The target is a thioredoxin domain-containing protein from Bacillota.

Target sequence: MTTFLGNPVTLEGEMLKVGDQMPDFEVVTTDLEPFHPMEEKGKKIILAVPSVDTGVCNLELEKFMEYVKGYDDIQVISVSMDLPFALNRWCQAHKGNVLTTSDYKDHDFAKKTGTRMSENGLLARIVFVTDQDGKLTYVEYVDEVGNEPHYDQVLKAAGI

Starting binder sequence: SNVAERIDRLLEELARAVDNGDTRTALRATRQLRRLSRNFSRADLEHFKRVQRRLVKQSRKPKLFMRYLFEILADYI

Backbone model:
């Protein structure tokens, strides 16, 4: 059961599990372009976060940028409800191998992955790892939204 | 501690303001709590979490109250 500050929250939709094909989903880039990450082949770490502007989300993204250094075959993608304008400012302050994207427009990622908290409209904290063909090899819906994911397990699944 | 007493008073004030639709008071309490939170010790943060959980359960508008809580603790989420 997912919690926010210890209070139960509802994730809308159905959770994904290891072995599922990661669905095709559309997000918006910092350039205001539609983007379908799953149309590209390759191993992916997909991070749903409440906002890049919060402390734990920022730390999580910085850690993944560091962890994937030297692994050119792994794409790290974050998804949040932040507007592309906020994501662009964040990217100007942080240089690394994380592609930040927004689900603000159609909530397509949220609807297909069961990641949005109905109580506040933000995504919870979730980590997906896929293989080259988009099959999920790791899934973590973090129990308490304010907690970091299990980095050692994520990295193991990603082959790092 | 003095911080713990301030947490209690401000969270209770926020919860009452939210229940009563008193947006001006809710925003003021939120800003004060956000400023205080920047310097929370681990014990302060755990105290805050305990008090807010009780107040969310008692709230007549828990979704709105939780949105203020997200703003207050943005550095910890």
């Amino acid at each position: 059961m997912t919690t926010f500050l210890g209070n139960p929250v509802t994730l809308e939709g159905e959770m994904l599990k290891v072995g599922d094909q990661m669905p095709d989903f559309e997000v918006v880039t910092t350039d205001l372009e539609p983007f379908h990450p799953m149309e590209e082949k390759g191993k992916k770490i997909i991070l749903a976060v409440p906002s890049v502007d919060t402390g734990v989300c920022n730390l999580e993204l910085e850690k993944f940028m560091e962890y994937v250094k030297g692994y050119d075959d792994i794409q790290v993608i974050s998804v949040s409800m932040d507007l592309p304008f906020a994501l662009n400012r964040w990217c100007q302050a942080h240089k690394g191998n994380v592609l930040t994207t927004s689900d603000y427009k159609d909530h397509d990622f949220a609807k297909k992955t069961g990641t949005r908290m109905s109580e506040n409209g933000l995504l919870a904290r979730i980590v997906f790892v896929t293989d080259q063909d988009g099959k999920l090899t790791y899934v973590e819906y973090v129990d308490e939204v304010g907690n970091e994911p299990h980095y050692d397990q994520v990295l193991k699944a990603a082959g790092i | 501690s003095n911080v713990a007493e301030r947490i209690d008073r401000l969270l209770e004030e926020l919860a009452r303001a939210v229940d009563n639709g008193d947006t001006r008071t809710a925003l003021r309490a939120t800003r004060q709590l956000r400023r205080l939170s920047r310097n929370f010790s681990r014990a302060d943060l755990e105290h805050f979490k305990r008090v807010q959980r009780r107040l969310v359960k008692q709230s007549r508008k828990p979704k709105l109250f939780m949105r203020y809580l997200f703003e207050i603790l943005a550095d910890y989420i």

All structures and binding effects described here are computed, not measured.

## Position 70

Is F70Y predicted to strengthen or weaken binding? To strengthen it. In the binder's fourth helix, F70 packs against target F4, P50, T54 and L122. Tyrosine keeps F4 but trades the others for L5 and N120, hydrogen bonding to N120. Its hydroxyl may suit this partly polar patch. This design becomes the reference, meaning the best so far, on which new mutations are made.

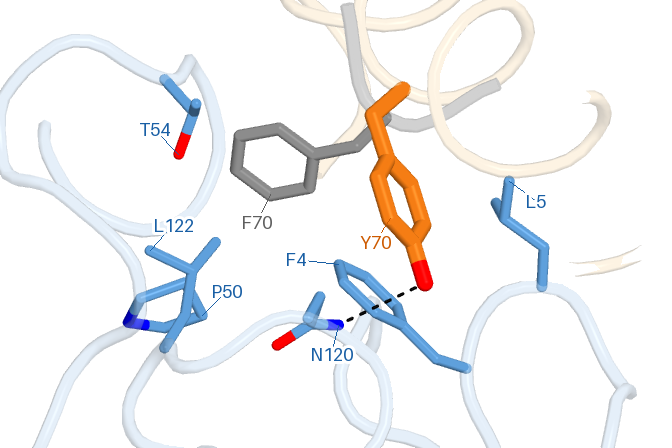
F70Y near target F4, L5, P50, T54, N120 and L122, with the old side chain gray, the new one orange and target residues blue. Each close-up shows one of several predicted models, with close polar atoms joined by dashes; the description keeps to bonds found in a majority of the models.

## Positions 70 and 77

What is the predicted binding outcome of Y70F/I77Y? A reduction. At the binder's C-terminus, Y77 adds target P50 to isoleucine's packing on F4 and T54, but loses backbone hydrogen bonds to target G55 and V56. F70 gives up the hydrogen bond to N120. The extra packing may not repay these losses.

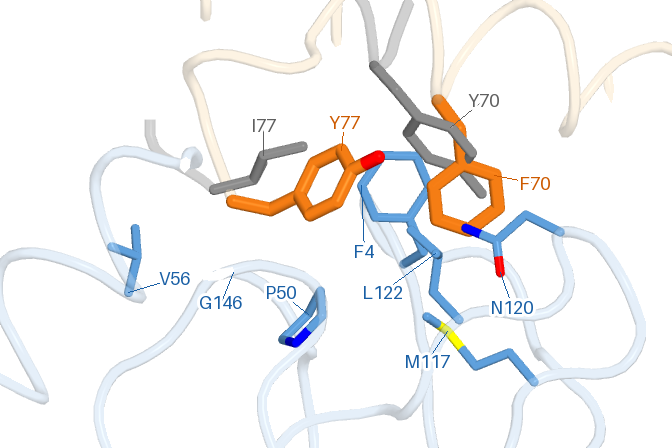
Y70F/I77Y with target F4, P50, V56, M117 and N120.

## Positions 74 and 77

How does A74P/I77Y stack up against the reference? Behind it in predicted binding. In the binder's terminal loop, proline preserves alanine's backbone hydrogen bond to target G55. Y77 again reaches P50, but loses its own bond to G55, while binder Y70 loses its bond to N120. The two tyrosines may fit poorly together.

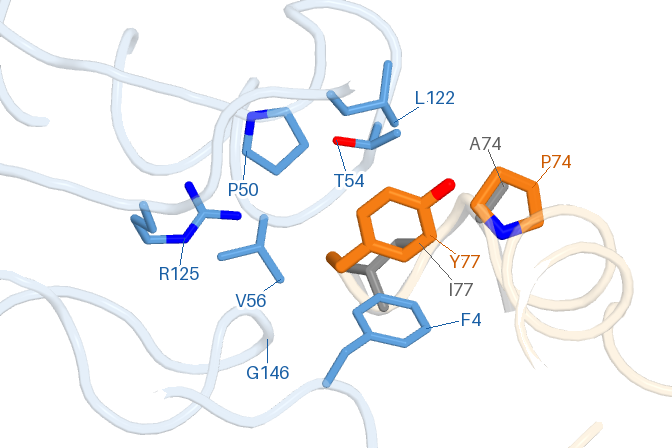
A74P/I77Y with target F4, P50, T54 and V56.

## Positions 66, 70 and 75

Is M66G/Y70T/D75L predicted to strengthen or weaken binding? To weaken it greatly, with no reliable pose. Binder M66 and Y70 cover target F4, L5, N7 and N120 between them, while D75 only grazes the target. Shrinking both probably removes packing, and glycine may loosen the helix.

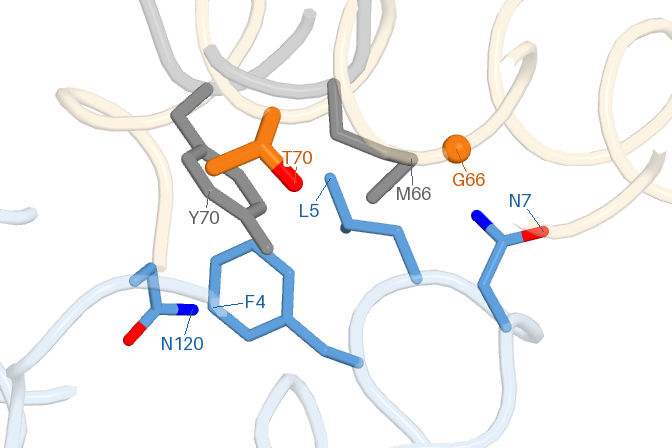
M66G and Y70T with target F4, L5, N7 and N120.

## Positions 53, 75 and 77

What does R53K/D75E/I77K do to predicted binding? It lowers it sharply, leaving the binder's placement uncertain. R53K, beside target G6, and D75E both preserve charge. I77K puts a charge where isoleucine packs on target F4 and T54, making it the likeliest culprit, though it is not tested alone.

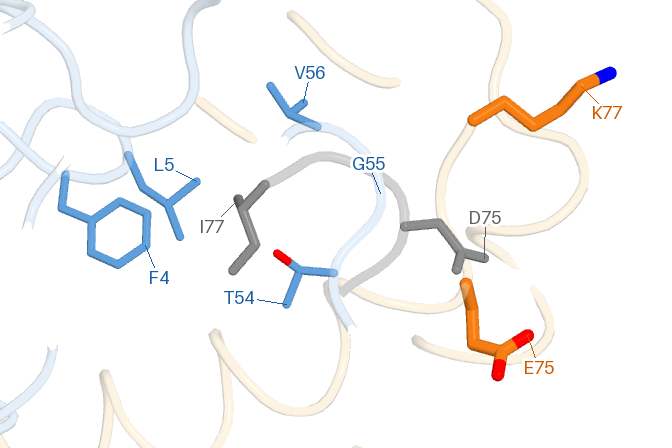
D75E and I77K, laid onto the reference pose, with target F4, T54, G55 and V56.

## Positions 63, 66 and 76

Where does K63A/M66I/Y76R stand against the reference? Far behind in predicted binding, with no dependable pose. In the reference, binder K63 lies against target E119, M66 meets L5 and N7, and Y76 is peripheral. Losing a positive charge beside a glutamate could hurt, but the three effects cannot be separated.

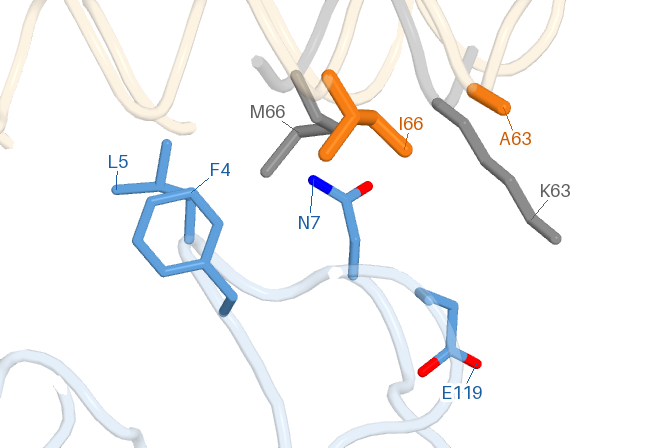
K63A and M66I with target F4, L5, N7 and E119.

## Positions 66, 70 and 76

Is M66I/Y70F/Y76H expected to strengthen or weaken binding? To weaken it. I66 keeps target N7 but loses L5. F70 gains M117 but loses L5 and the N120 hydrogen bond, and H76 stays as peripheral as the tyrosine. The lost contacts offer a plausible explanation.

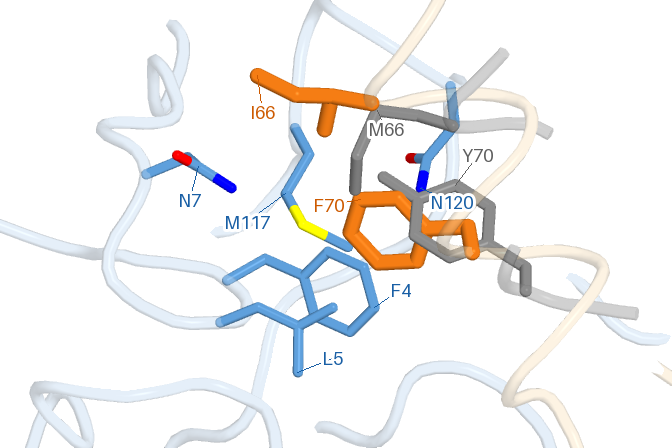
M66I and Y70F with target F4, L5, N7, M117 and N120.

## Positions 70, 75 and 76

What is the predicted outcome of Y70R/D75N/Y76F? A large reduction in binding, and no trustworthy pose. Binder positions 75 and 76 make little contact in the reference, so suspicion falls on Y70R, which replaces a ring against target F4 and L5 with a flexible, charged side chain.

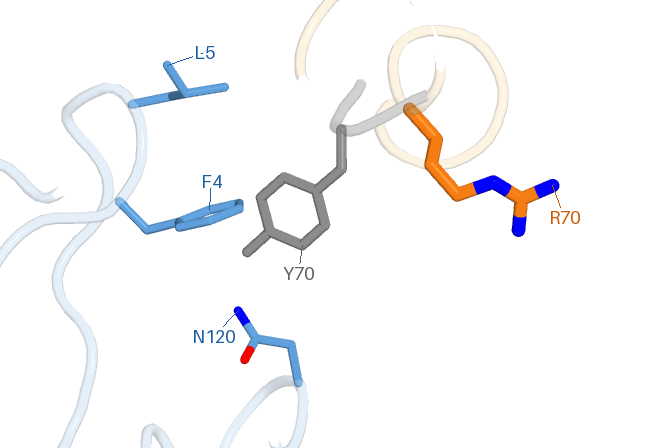
Y70R with target F4, L5 and N120.

## Positions 70, 74 and 77

How does Y70F/A74P/I77Y compare with the reference? It comes out ahead in predicted binding and becomes the new reference. Y77 adds target P50 and V145 while keeping isoleucine's backbone bonds to target T54, G55 and V56. F70 packs on F4, M117 and N120, and binder K63 gains a hydrogen bond to S118.

Both earlier pairs containing I77Y fall behind, so these mutations appear to cooperate. Proline may shape the loop to seat Y77, provided position 70 is phenylalanine.

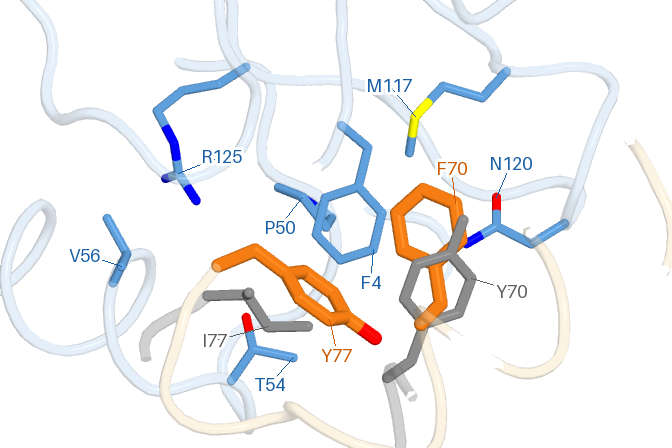
Y70F and I77Y with target F4, P50, T54, M117 and N120.

## Positions 52, 74 and 75

Is Q52S/P74T/D75T predicted to strengthen or weaken binding? To weaken it severely, with no convincing pose. From the binder's third helix, Q52 hydrogen bonds to target N7 and the L5 backbone. Serine is probably too short to do so, and losing proline may also relax the loop at target G55.

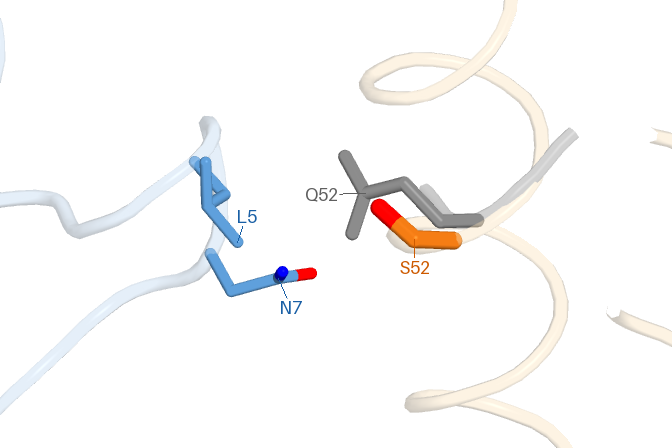
Q52S with target L5 and N7.

## Positions 49, 52 and 73

What happens to predicted binding with K49A/Q52I/L73M? It falls. A49 and I52 lose their predecessors' packing on target L5, and isoleucine's side chain cannot make glutamine's hydrogen bonds. M73 shifts from L5 to F4. New packing elsewhere, including binder F48 on L5, apparently fails to compensate.

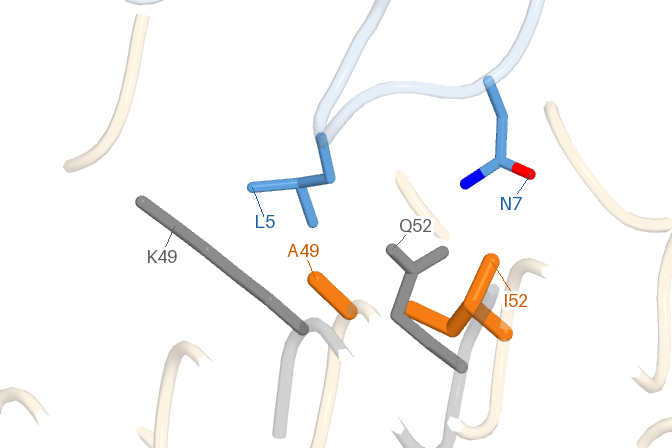
K49A and Q52I with target L5 and N7.

## Positions 53 and 63

How does R53K/K63E stack up against the reference? Far behind in predicted binding, with no reliable placement. Binder R53 now only brushes the target, whereas K63 hydrogen bonds to S118 and lies against E119. Repulsion between the new glutamate and target E119 is the likely cause.

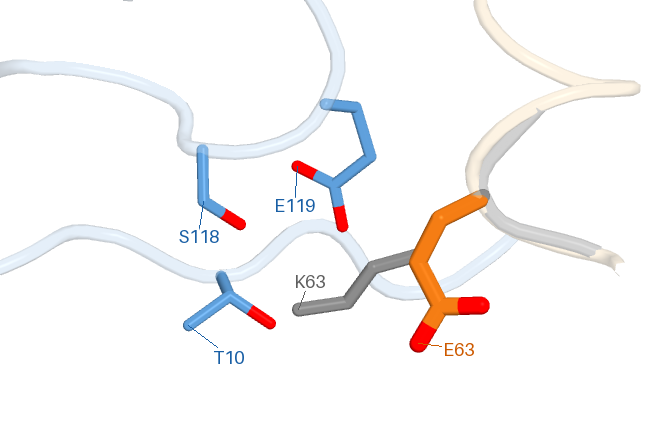
K63E, laid onto the reference pose, with target T10, S118 and E119.

## Positions 63 and 70

Is K63S/F70L expected to strengthen or weaken binding? To weaken it greatly. S63 loses the bond to target S118 and hardly reaches E119. L70 keeps F4 but exchanges M117 and N120 for L122. Packing on target L5 and V145 also thins, suggesting that the smaller side chains unsettle the wider interface.

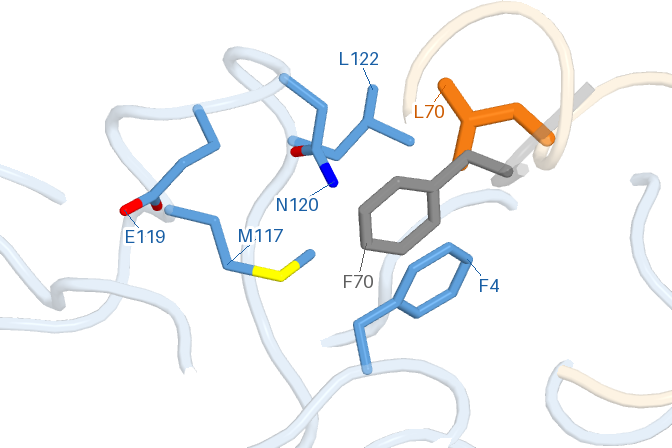
F70L with target F4, M117, E119, N120 and L122.

## Positions 66 and 77

What is the predicted binding outcome of M66E/Y77D? A steep reduction, with no dependable pose. Aspartate replaces the ring against target F4, P50, T54 and V145, and glutamate replaces the methionine on N7, near acidic E119. Either negative charge could be costly to bury.

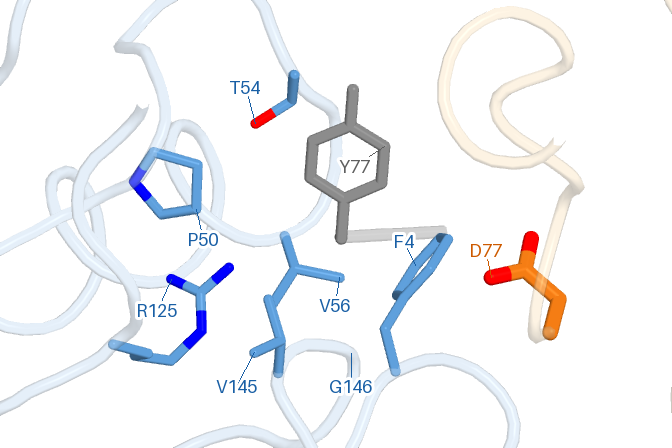
Y77D, laid onto the reference pose, with target F4, P50, T54 and V145.

## Position 56

Where does the binder mutation V56L stand against the reference? Far behind in predicted binding. Leucine packs on target N7 just as valine does, and binder M66 even gains E119. The contacts do not explain the drop.

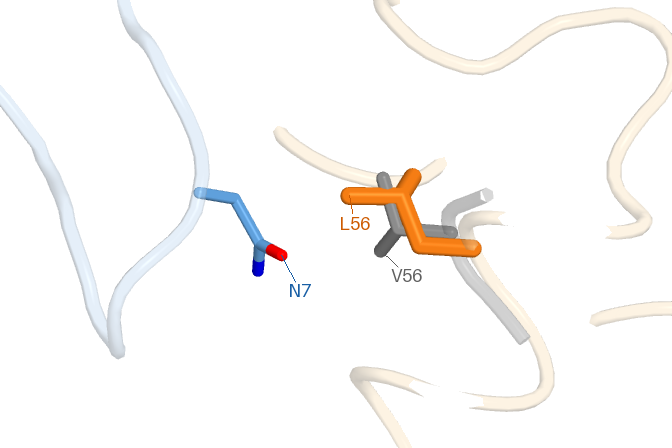
Binder V56L with target N7.

## Positions 70 and 73

Is F70Y/L73M predicted to strengthen or weaken binding? To weaken it substantially. Y70 loses target M117 without recovering its earlier hydrogen bond to N120, and M73 only skims L5. Binder K63 and Y77 lose S118 and V145, respectively. Tyrosine's early advantage may depend on the original terminal loop.

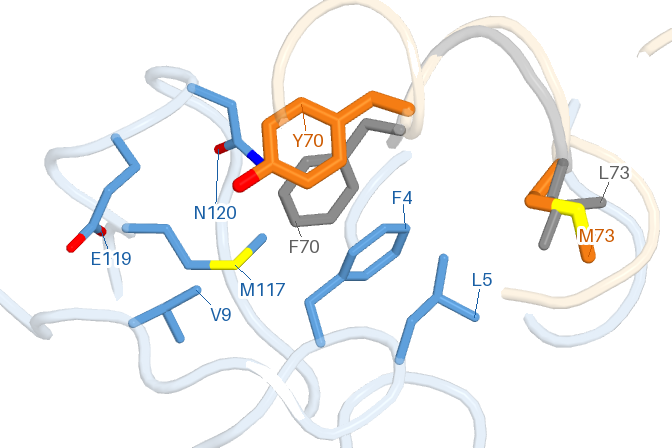
F70Y/L73M with target F4, L5, M117 and N120.

## Position 73

What does L73K do to predicted binding? It reduces it sharply. In the binder's terminal loop, leucine packs on target L5, but lysine finds no stable contact, and binder K63 loses its bond to S118. A charge seems ill suited to this nonpolar spot.

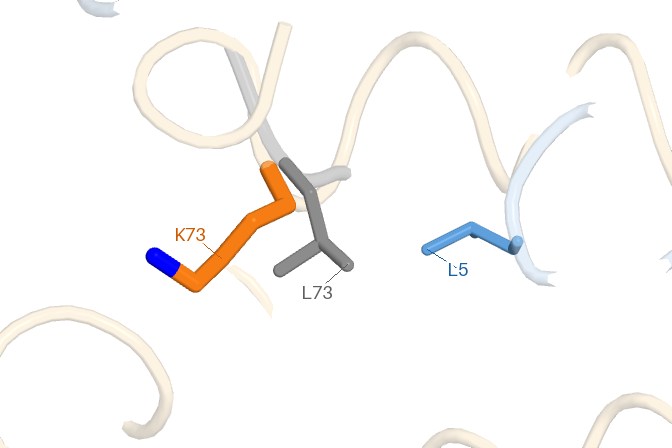
L73K with target L5.

## Positions 66 and 73

How does M66I/L73M compare with the reference? It moves ahead in predicted binding and becomes the reference. I66 keeps target N7 and adds E119, while binder K63 gains a salt bridge to E119. M73 touches F4 and L5 only lightly, but binder L69 now packs on F4. Both mutations also appear in weaker designs, so their benefit seems to depend on context, and neither earns the credit alone.

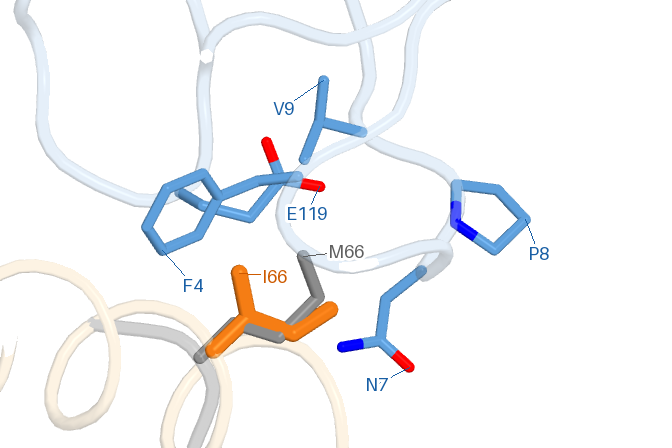
M66I with target F4, N7, P8, V9 and E119.

## Position 77

Is Y77I predicted to strengthen or weaken binding? To weaken it. Isoleucine still packs on target F4, T54 and V145 and gains a backbone bond to G55, but loses P50 and the hydrogen bond to R125. The larger ring probably fills this site better, and Y77 stays.

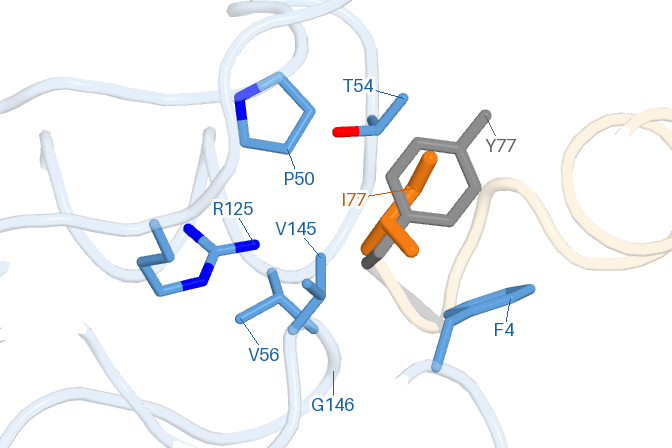
Y77I with target F4, P50, T54, R125 and V145.

## What the target wants

The best design carries M66I/L73M/A74P/I77Y, with position 70 back to phenylalanine. It has a confidently modelled interface and is predicted to bind far better than the start.

Final sequence: SNVAERIDRLLEELARAVDNGDTRTALRATRQLRRLSRNFSRADLEHFKRVQRRLVKQSRKPKLFIRYLFEIMPDYY

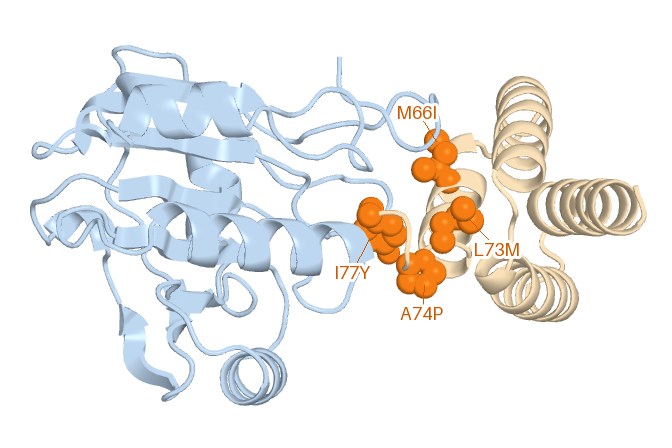
The final complex, with the target pale blue, the binder pale orange and side chains that differ from the start as orange spheres.

The predictions favor nonpolar packing around target F4, supplied by binder L69, F70 and Y77. Position 70 appears to need an aromatic ring, preferably phenylalanine once P74 and Y77 are present. Tyrosine at 77 reaches target P50, while the binder's terminal backbone hydrogen bonds to target T54 through C57 and to R125.

Around this core, the favored binder has K49 against target L5, Q52 hydrogen bonding to L5 and N7, valine at 56 against N7, and a positive K63 beside S118 and E119. Positions 66 and 73 do best with nonpolar side chains, here isoleucine and methionine together.

The predictions argue against leucine at binder position 56 and lysine at 73. Less directly, since these mutations come in combinations, they discourage charges at 66, 70 or 77, short side chains at 52 or 63, and an acid facing target E119.